Designing a minibinder against ribosomal protein L7/L12

A lone arginine stands among the lysines, glutamates and nonpolar side chains of a mostly helical site on the 50S ribosomal protein L7/L12 from Oxalobacteraceae. That protein is the target, and the binder is an 84-residue miniprotein.

Target sequence: MNIQSTPEMDIFIKDAYVRKLTIVETIKLVRERFQISLAQAKDVVSNHPSWQLVVEASAPLKSEIERALSTELGKEQL

Starting binder sequence: MSKKVAKLFEKVPKELAKSKLKGRSSSLFKFLKEQVDQVDDEQAKEKFISDIEDLEELPDDEVDEDIFIDLITYMLITFYKLLS

Structure prediction before any mutation:
Amino acid sequence: MNIQSTPEMDIFIKDAYVRKLTIVETIKLVRERFQISLAQAKDVVSNHPSWQLVVEASAPLKSEIERALSTELGKEQL
Amino acid sequence: MSKKVAKLFEKVPKELAKSKLKGRSSSLFKFLKEQVDQVDDEQAKEKFISDIEDLEELPDDEVDEDIFIDLITYMLITFYKLLS
């Protein structure tokens, strides 16, 4: 179940972006600060408007990685 | 610079496939650290090493394959933009 971000979370996440932290750093800090799971922290940070361009830029690379994993795992099962 | 980025995008999927994302994939993280070591910008290098170590230390029970791939891609795109 996805959690809904709170105003406090939104301010914290935006501040991390303004401070030029990485998205990975921000996810870990959100997880620690708000005592939520890694999956929940990734969800609230990746859906935050400040980080939208980073998340959008990652999509083609994710597709390339998923394709390569499928190909390599197919070879190893032979 | 563009050579370094092309090399990362070319090799990461193969290294991930070799690791099968199980446990501590020393081959993948060793490869990433070697790429970061070639970076001239010390601030970018430091951030990237920190992110790699954070991913390496994640508890296995909190990270499934989809989350791990997301975090890796976020890190790689961040690294690319810092060097651009």

Every structure here, and every gain, loss or tie, is a computed estimate rather than a measurement. Each round makes two replacements in the baseline, the best design so far, and compares the outcome with it. Residues belong to the binder unless identified as the target's.

1. What happens with F9A in helix 1 and D51Y in helix 3? Result: The variant is a poorer predicted binder, so the starting design remains the baseline. F9 rests against target L61, which alanine hardly reaches. Y51 still touches target T22 and V24 and removes a negative charge near target E25, but it loses the aspartate's hydrogen bond to T22. K47 also loses its bond to the backbone of target K20. Any of these losses could matter.

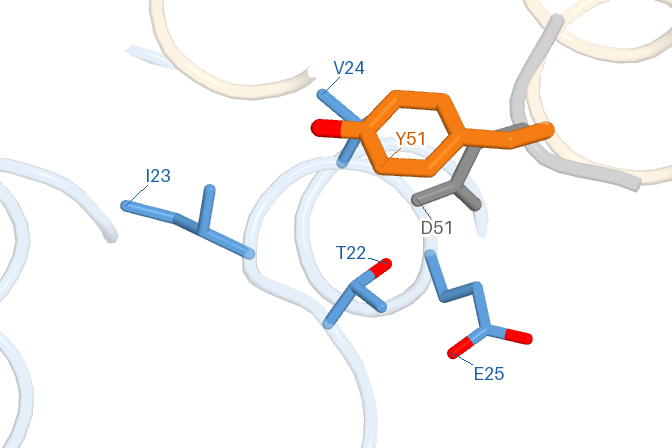
D51Y beside target T22, V24 and E25, with the old side chain gray, the new one orange and target residues blue. Dashes in these pictures mark polar contacts in a single prediction; a bond that most other predictions lack is treated as absent in the text.

2. How does the binder fare with F9M in helix 1 and E65Q in helix 4? Result: Predicted binding is about the same, and neither replacement is kept. Methionine, flexible and nonpolar, takes over the phenylalanine's contact with target L61. Position 65 only grazes target L69 in either form. D66 loses its salt bridge to target K62 at no evident cost.

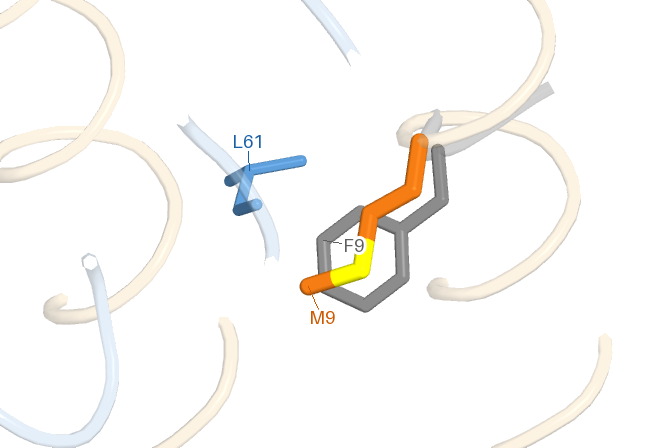
F9M next to target L61.

3. What follows from D37N in helix 2 and D66E in helix 4? Result: The variant is a comparable predicted binder, and the baseline stands. Position 37 makes no lasting contact with the target before or after. The longer glutamate at 66 keeps the salt bridge to target K62 and no longer lies near the like charge of target E66, but that relief brings no apparent gain.

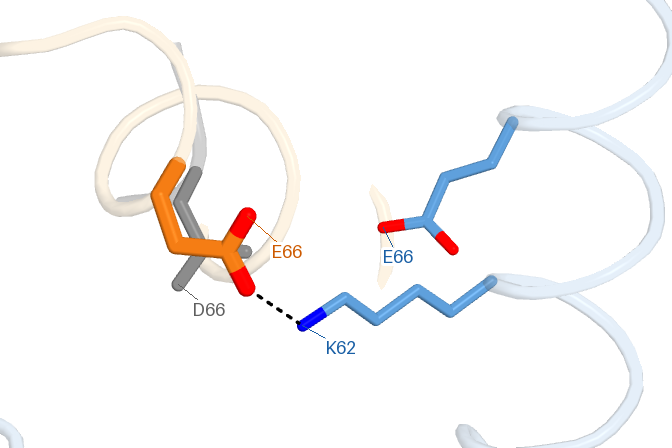
D66E with target K62 and E66.

4. What is the effect of F9R in helix 1 with L58F in the loop after helix 3? Result: This is a better predicted binder and becomes the baseline. R9 trades contact with target L61 for a salt bridge to target E64, while Y80 now meets L61. Where L58 touches only target L38, F58 also reaches target K28 and R31, whose long stems can offer a ring a nonpolar surface. Either replacement, or both, may explain the gain.

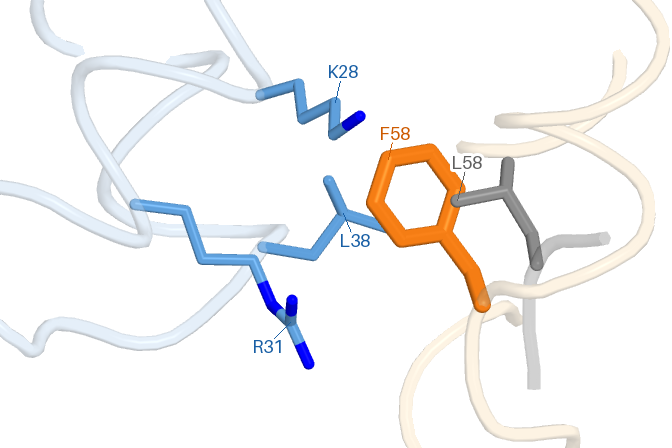
L58F among target K28, R31 and L38.

5. What if R9F restores the helix 1 phenylalanine while D41S alters a loop? Result: A poorer predicted binder emerges and is set aside. Position 9 regains target L61 but gives up the salt bridge to target E64, and L16 loses touch with target L69. Since position 41 stays clear of the target either way, the arginine seems to be useful, although an indirect effect of D41S is possible.

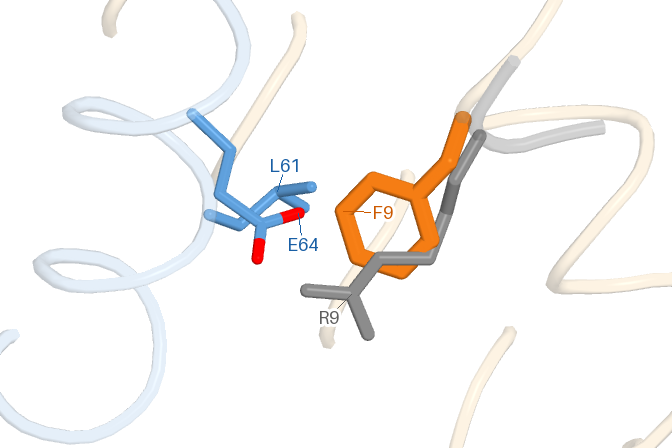
R9F with target L61 and E64.

6. How do A17L in helix 1 and D70Y in helix 4 affect the design? Result: They make it a poorer predicted binder, and both are dropped. L17 adds target E72 to the alanine's contact with target L73. D70, however, forms salt bridges with target K42 and K62, whereas the uncharged tyrosine merely leans on K42. Leaving two lysines without this acidic partner is a plausible cause.

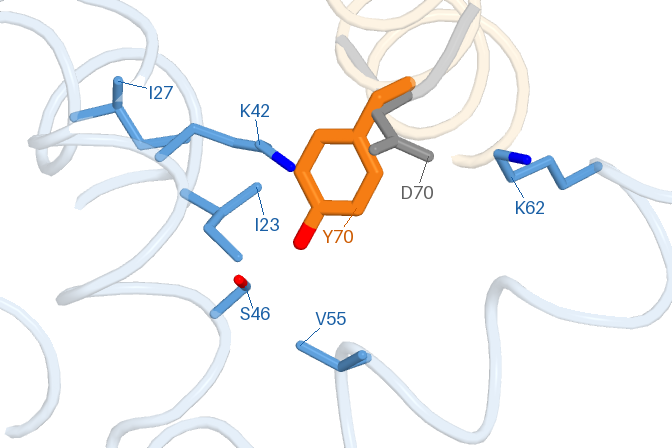
D70Y and nearby target residues, including K42 and K62.

7. What comes of K47N in helix 3 and Y74H in helix 4? Result: Predicted binding holds roughly level, and the baseline stays. N47 gives up the lysine's hydrogen bond to the backbone of target K20. Y74 touches target I23, I27, V55 and S58, of which the smaller histidine retains only I23. The contacts do not explain why these losses cost so little.

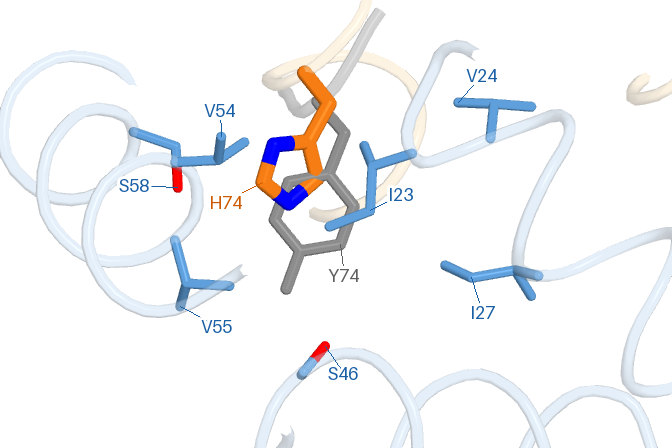
Y74H near target I23, I27, V55 and S58.

8. Where do K14E in helix 1 and I69V in helix 4 lead? Result: The variant is a poorer predicted binder and is not carried forward. K14 lies against target E72, so the replacement puts one negative charge beside another. Valine preserves the isoleucine's contact with target K62. Repulsion at position 14 is the likelier explanation, though the two effects are not separated.

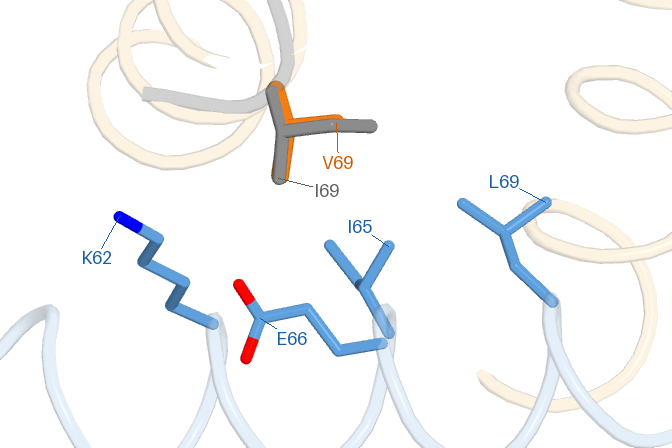
I69V with target K62, I65, E66 and L69.

9. How does D54A in helix 3 combine with I77L in helix 4? Result: The pair gives an equivalent predicted binder, leaving the baseline in place. Alanine loses the salt bridge from D54 to target K28, but E57 forms one instead and may compensate. At position 77, leucine shifts the contact from target L61 to target A57 and S58.

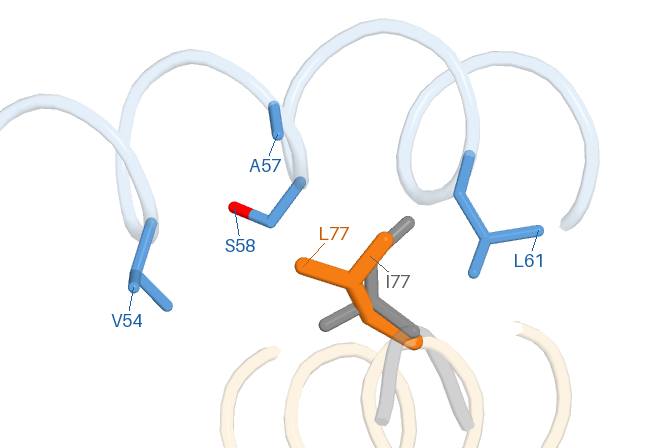
I77L near target A57, S58 and L61.

10. What do D66E and M75L, both in helix 4, do together? Result: Predicted binding changes little, and neither is adopted. This time the glutamate at 66 has no persistent partner, losing both the salt bridge to target K62 and the nearness to target E66. That bridge again looks dispensable. Leucine at 75, like methionine, only brushes target V24.

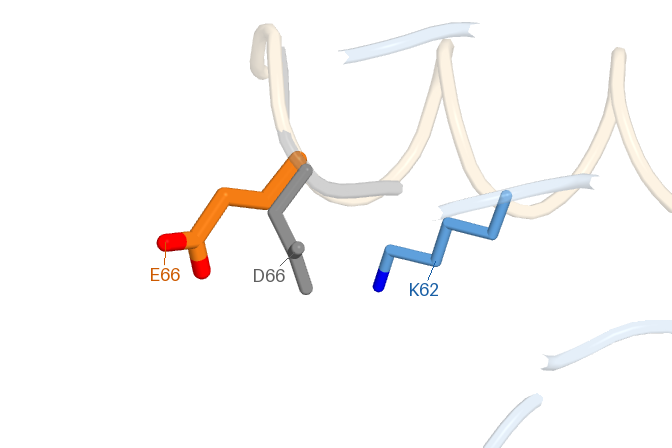
D66E beside target K62.

11. What happens when helix 4 receives M75I and I77V? Result: The design is a better predicted binder, and both replacements join the baseline. I75 settles against target V24, which methionine scarcely meets. V77 keeps the contact with target L61 and adds target S58. Elsewhere, K47 gains target T22 and Y74 loses target I27. Both new side chains branch close to the backbone, which may suit the space here, but neither can take sole credit.

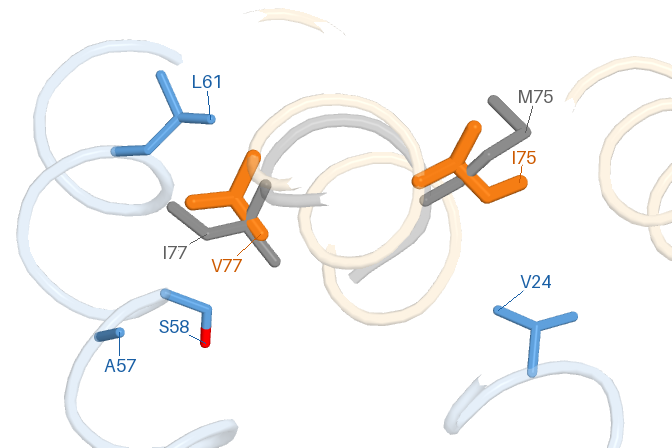
M75I and I77V with target V24, A57, S58 and L61.

12. What is the outcome of P13Y in helix 1 and T73A in helix 4? Result: The variant is a similar predicted binder, so the baseline is retained. Proline touches target A68; tyrosine also reaches target I65 and E64, hydrogen bonding to the latter. A73 keeps target L61 and K62 but loses target S58. Gains and losses may cancel, or both positions may simply tolerate these changes.

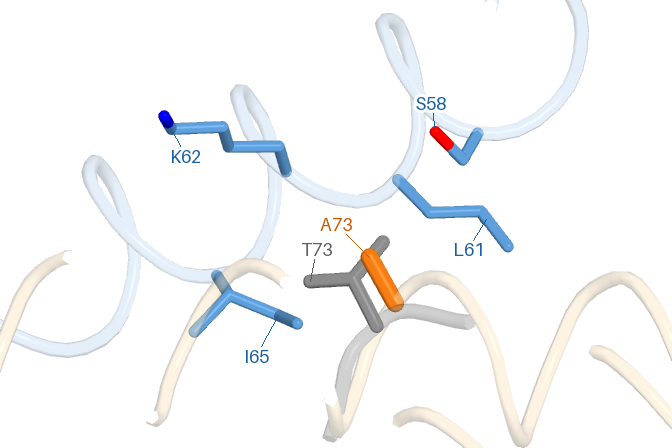
T73A with target S58, L61, K62 and I65.

13. How does the binder respond to K14D and L21V in helix 1? Result: It becomes a poorer predicted binder, and the pair is discarded. As in round 8, an acid at 14 sits near the negative charge of target E72. The shorter valine also loses the leucine's hold on target L73 and E76, and I75 and V77 slip from target V24 and L61, respectively. Both repulsion and looser packing may contribute.

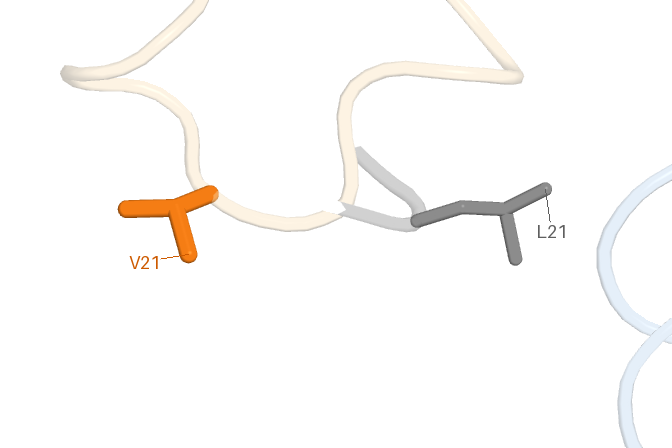
L21V with the old binder laid onto the new pose, where no target residue is near enough to be drawn.

14. What about F58S and V63A, both in the loop before helix 4? Result: This is a far poorer predicted binder, and the baseline stays. F58 spans target K28, R31 and L38, whereas the small, polar serine only skims L38. Position 63 is marginal to L38 in both forms. E62 also loses its contact and backbone hydrogen bond with that target leucine, suggesting that the ring helps seat the whole loop.

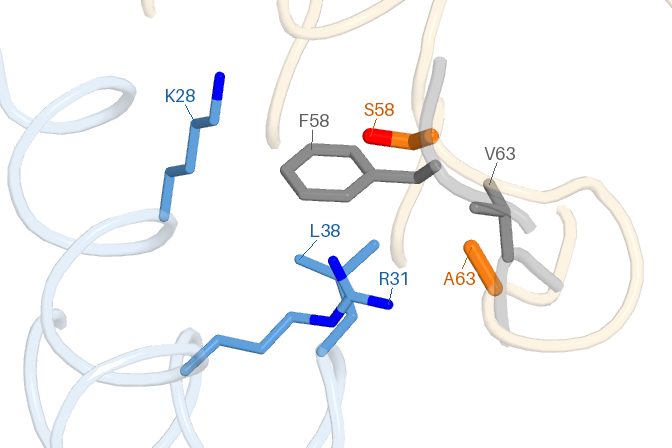
F58S and V63A near target K28, R31 and L38.

15. What do I67D and T73H bring to helix 4? Result: They produce a much poorer predicted binder and are rejected. D67 still touches target A39 and K42, even forming a salt bridge with K42, but loses the isoleucine's contact with target L38. H73 hydrogen bonds to target S58 and keeps target K62 while losing target L61. The new polar bonds apparently cannot make up for the lost nonpolar contacts.

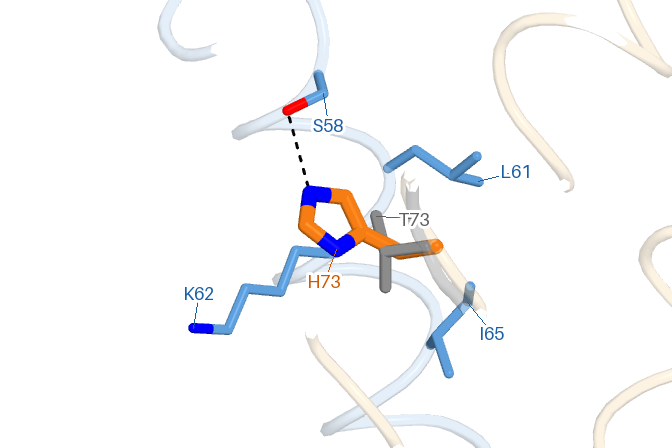
T73H among target S58, L61, K62 and I65.

16. How do I69S and T73Y perform in helix 4? Result: The outcome is a poorer predicted binder, with no change of baseline. I69 lies against target K62 and L69, and serine keeps neither. Y73 retains target L61 and K62 but exchanges target S58 for I65. P13 and K14 lose target A68 and E72, respectively, so the bulky ring may be nudging helix 1 out of place.

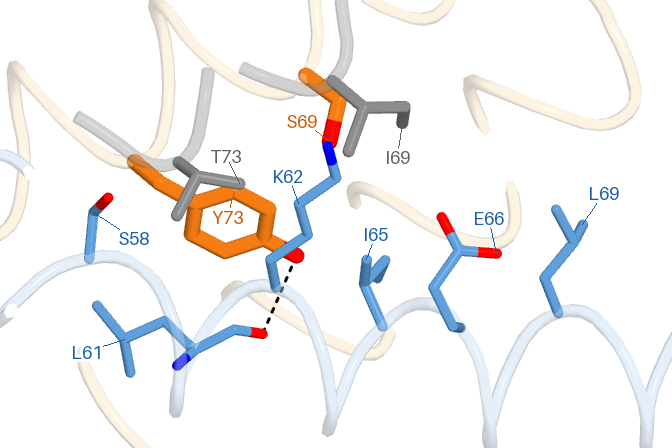
T73Y and I69S near target S58, L61, K62, I65 and L69.

17. What happens with I67E and T73L in helix 4? Result: The variant is a poorer predicted binder and is not kept. Like aspartate, glutamate at 67 holds target A39 and K42 but loses target L38. L73, like tyrosine, swaps target S58 for I65, with the same losses at P13 and K14. An acid at 67 and extra bulk at 73 are both suspects, but neither is tested alone.

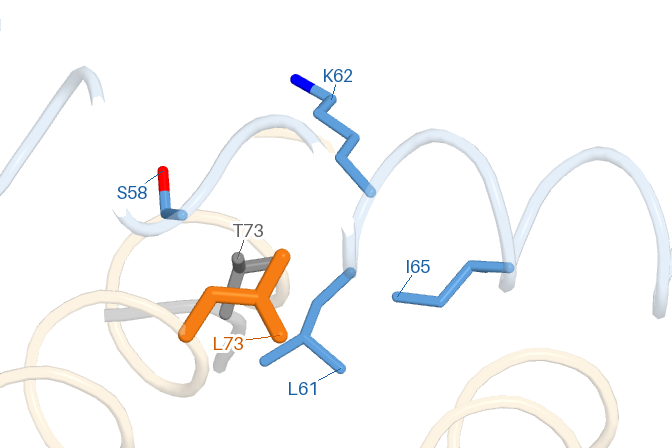
T73L with target S58, L61, K62 and I65.

18. What follows from R9Q in helix 1 and Y80M in helix 4? Result: A poorer predicted binder results, and the baseline holds. Neutral glutamine touches target L61 but cannot form the arginine's salt bridge with target E64. M80 has only slight contact with L61, against which the tyrosine rests. This agrees with round 5 on the value of R9, though the missing ring may count too.

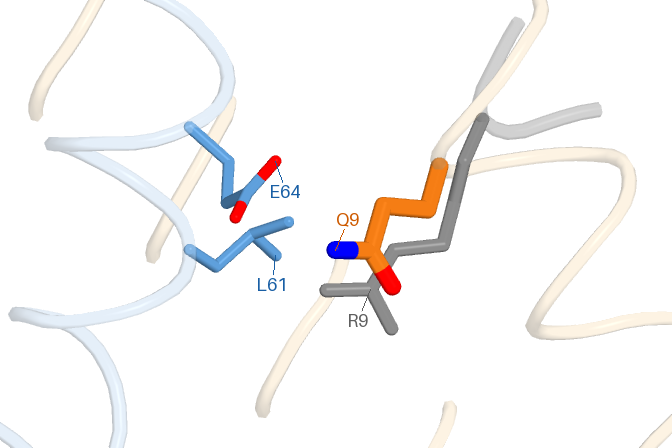
R9Q beside target L61 and E64.

19. What is the effect of D54I in helix 3 and L76I in helix 4? Result: Predicted binding is essentially unchanged, and neither is adopted. I54 gives up the salt bridge to target K28 but lies along target V24, E25 and K28. I76 meets target L61, which leucine only grazes. R9 loses its bridge to target E64, so the added packing may be offsetting lost charge pairs.

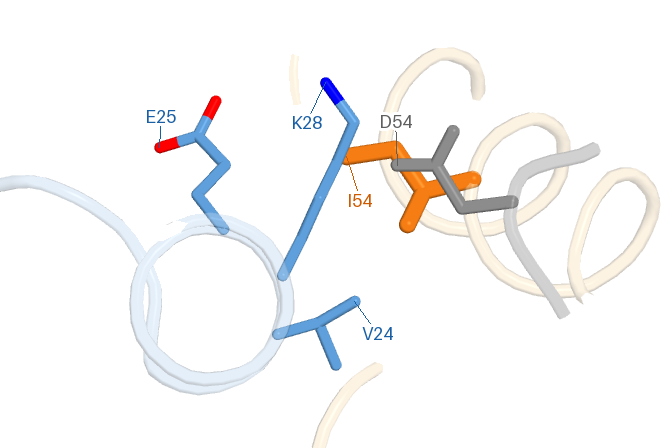
D54I with target V24, E25 and K28.

The best design overall is the baseline from round 11, carrying F9R, L58F, M75I and I77V. It is a far better predicted binder than the starting design, and its interface is modelled with confidence.

Final binder sequence: MSKKVAKLREKVPKELAKSKLKGRSSSLFKFLKEQVDQVDDEQAKEKFISDIEDLEEFPDDEVDEDIFIDLITYILVTFYKLLS

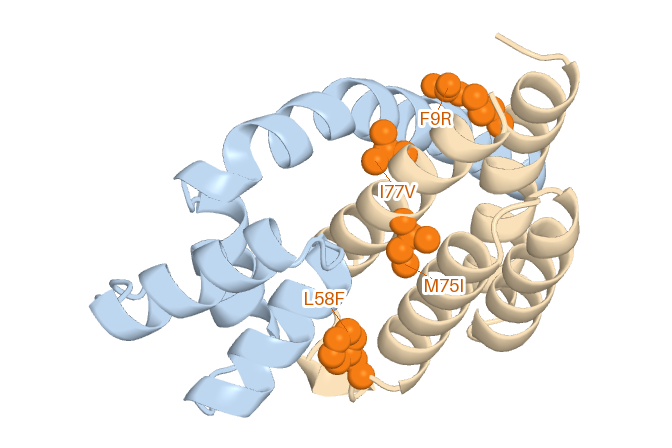
The final complex, with the target pale blue, the binder pale orange and the side chains that differ from the start as orange spheres.

What does this target want from a binder? Paired replacements leave individual contributions uncertain, but the predictions favor nonpolar cover around target L38, supplied by an aromatic ring at binder position 58 and isoleucine at 67. Along helix 4 they favor nonpolar side chains at 69, 75 and 77, particularly the I75 and V77 pair facing target V24, S58 and L61, with a small residue at 73. Leucine at 21 and tyrosine at 80 extend this packing.

The predictions also favor matched charges: arginine at 9 for target E64, lysine at 14 beside target E72, and aspartate at 70 for target K42 and K62. Binder positions 54, 66 and 74 appear more forgiving. The changes to avoid, each seen in a poorer predicted binder, are acids at 14 or 67, serine at 58 or 69, tyrosine at 51 or 70, and bulky side chains at 73.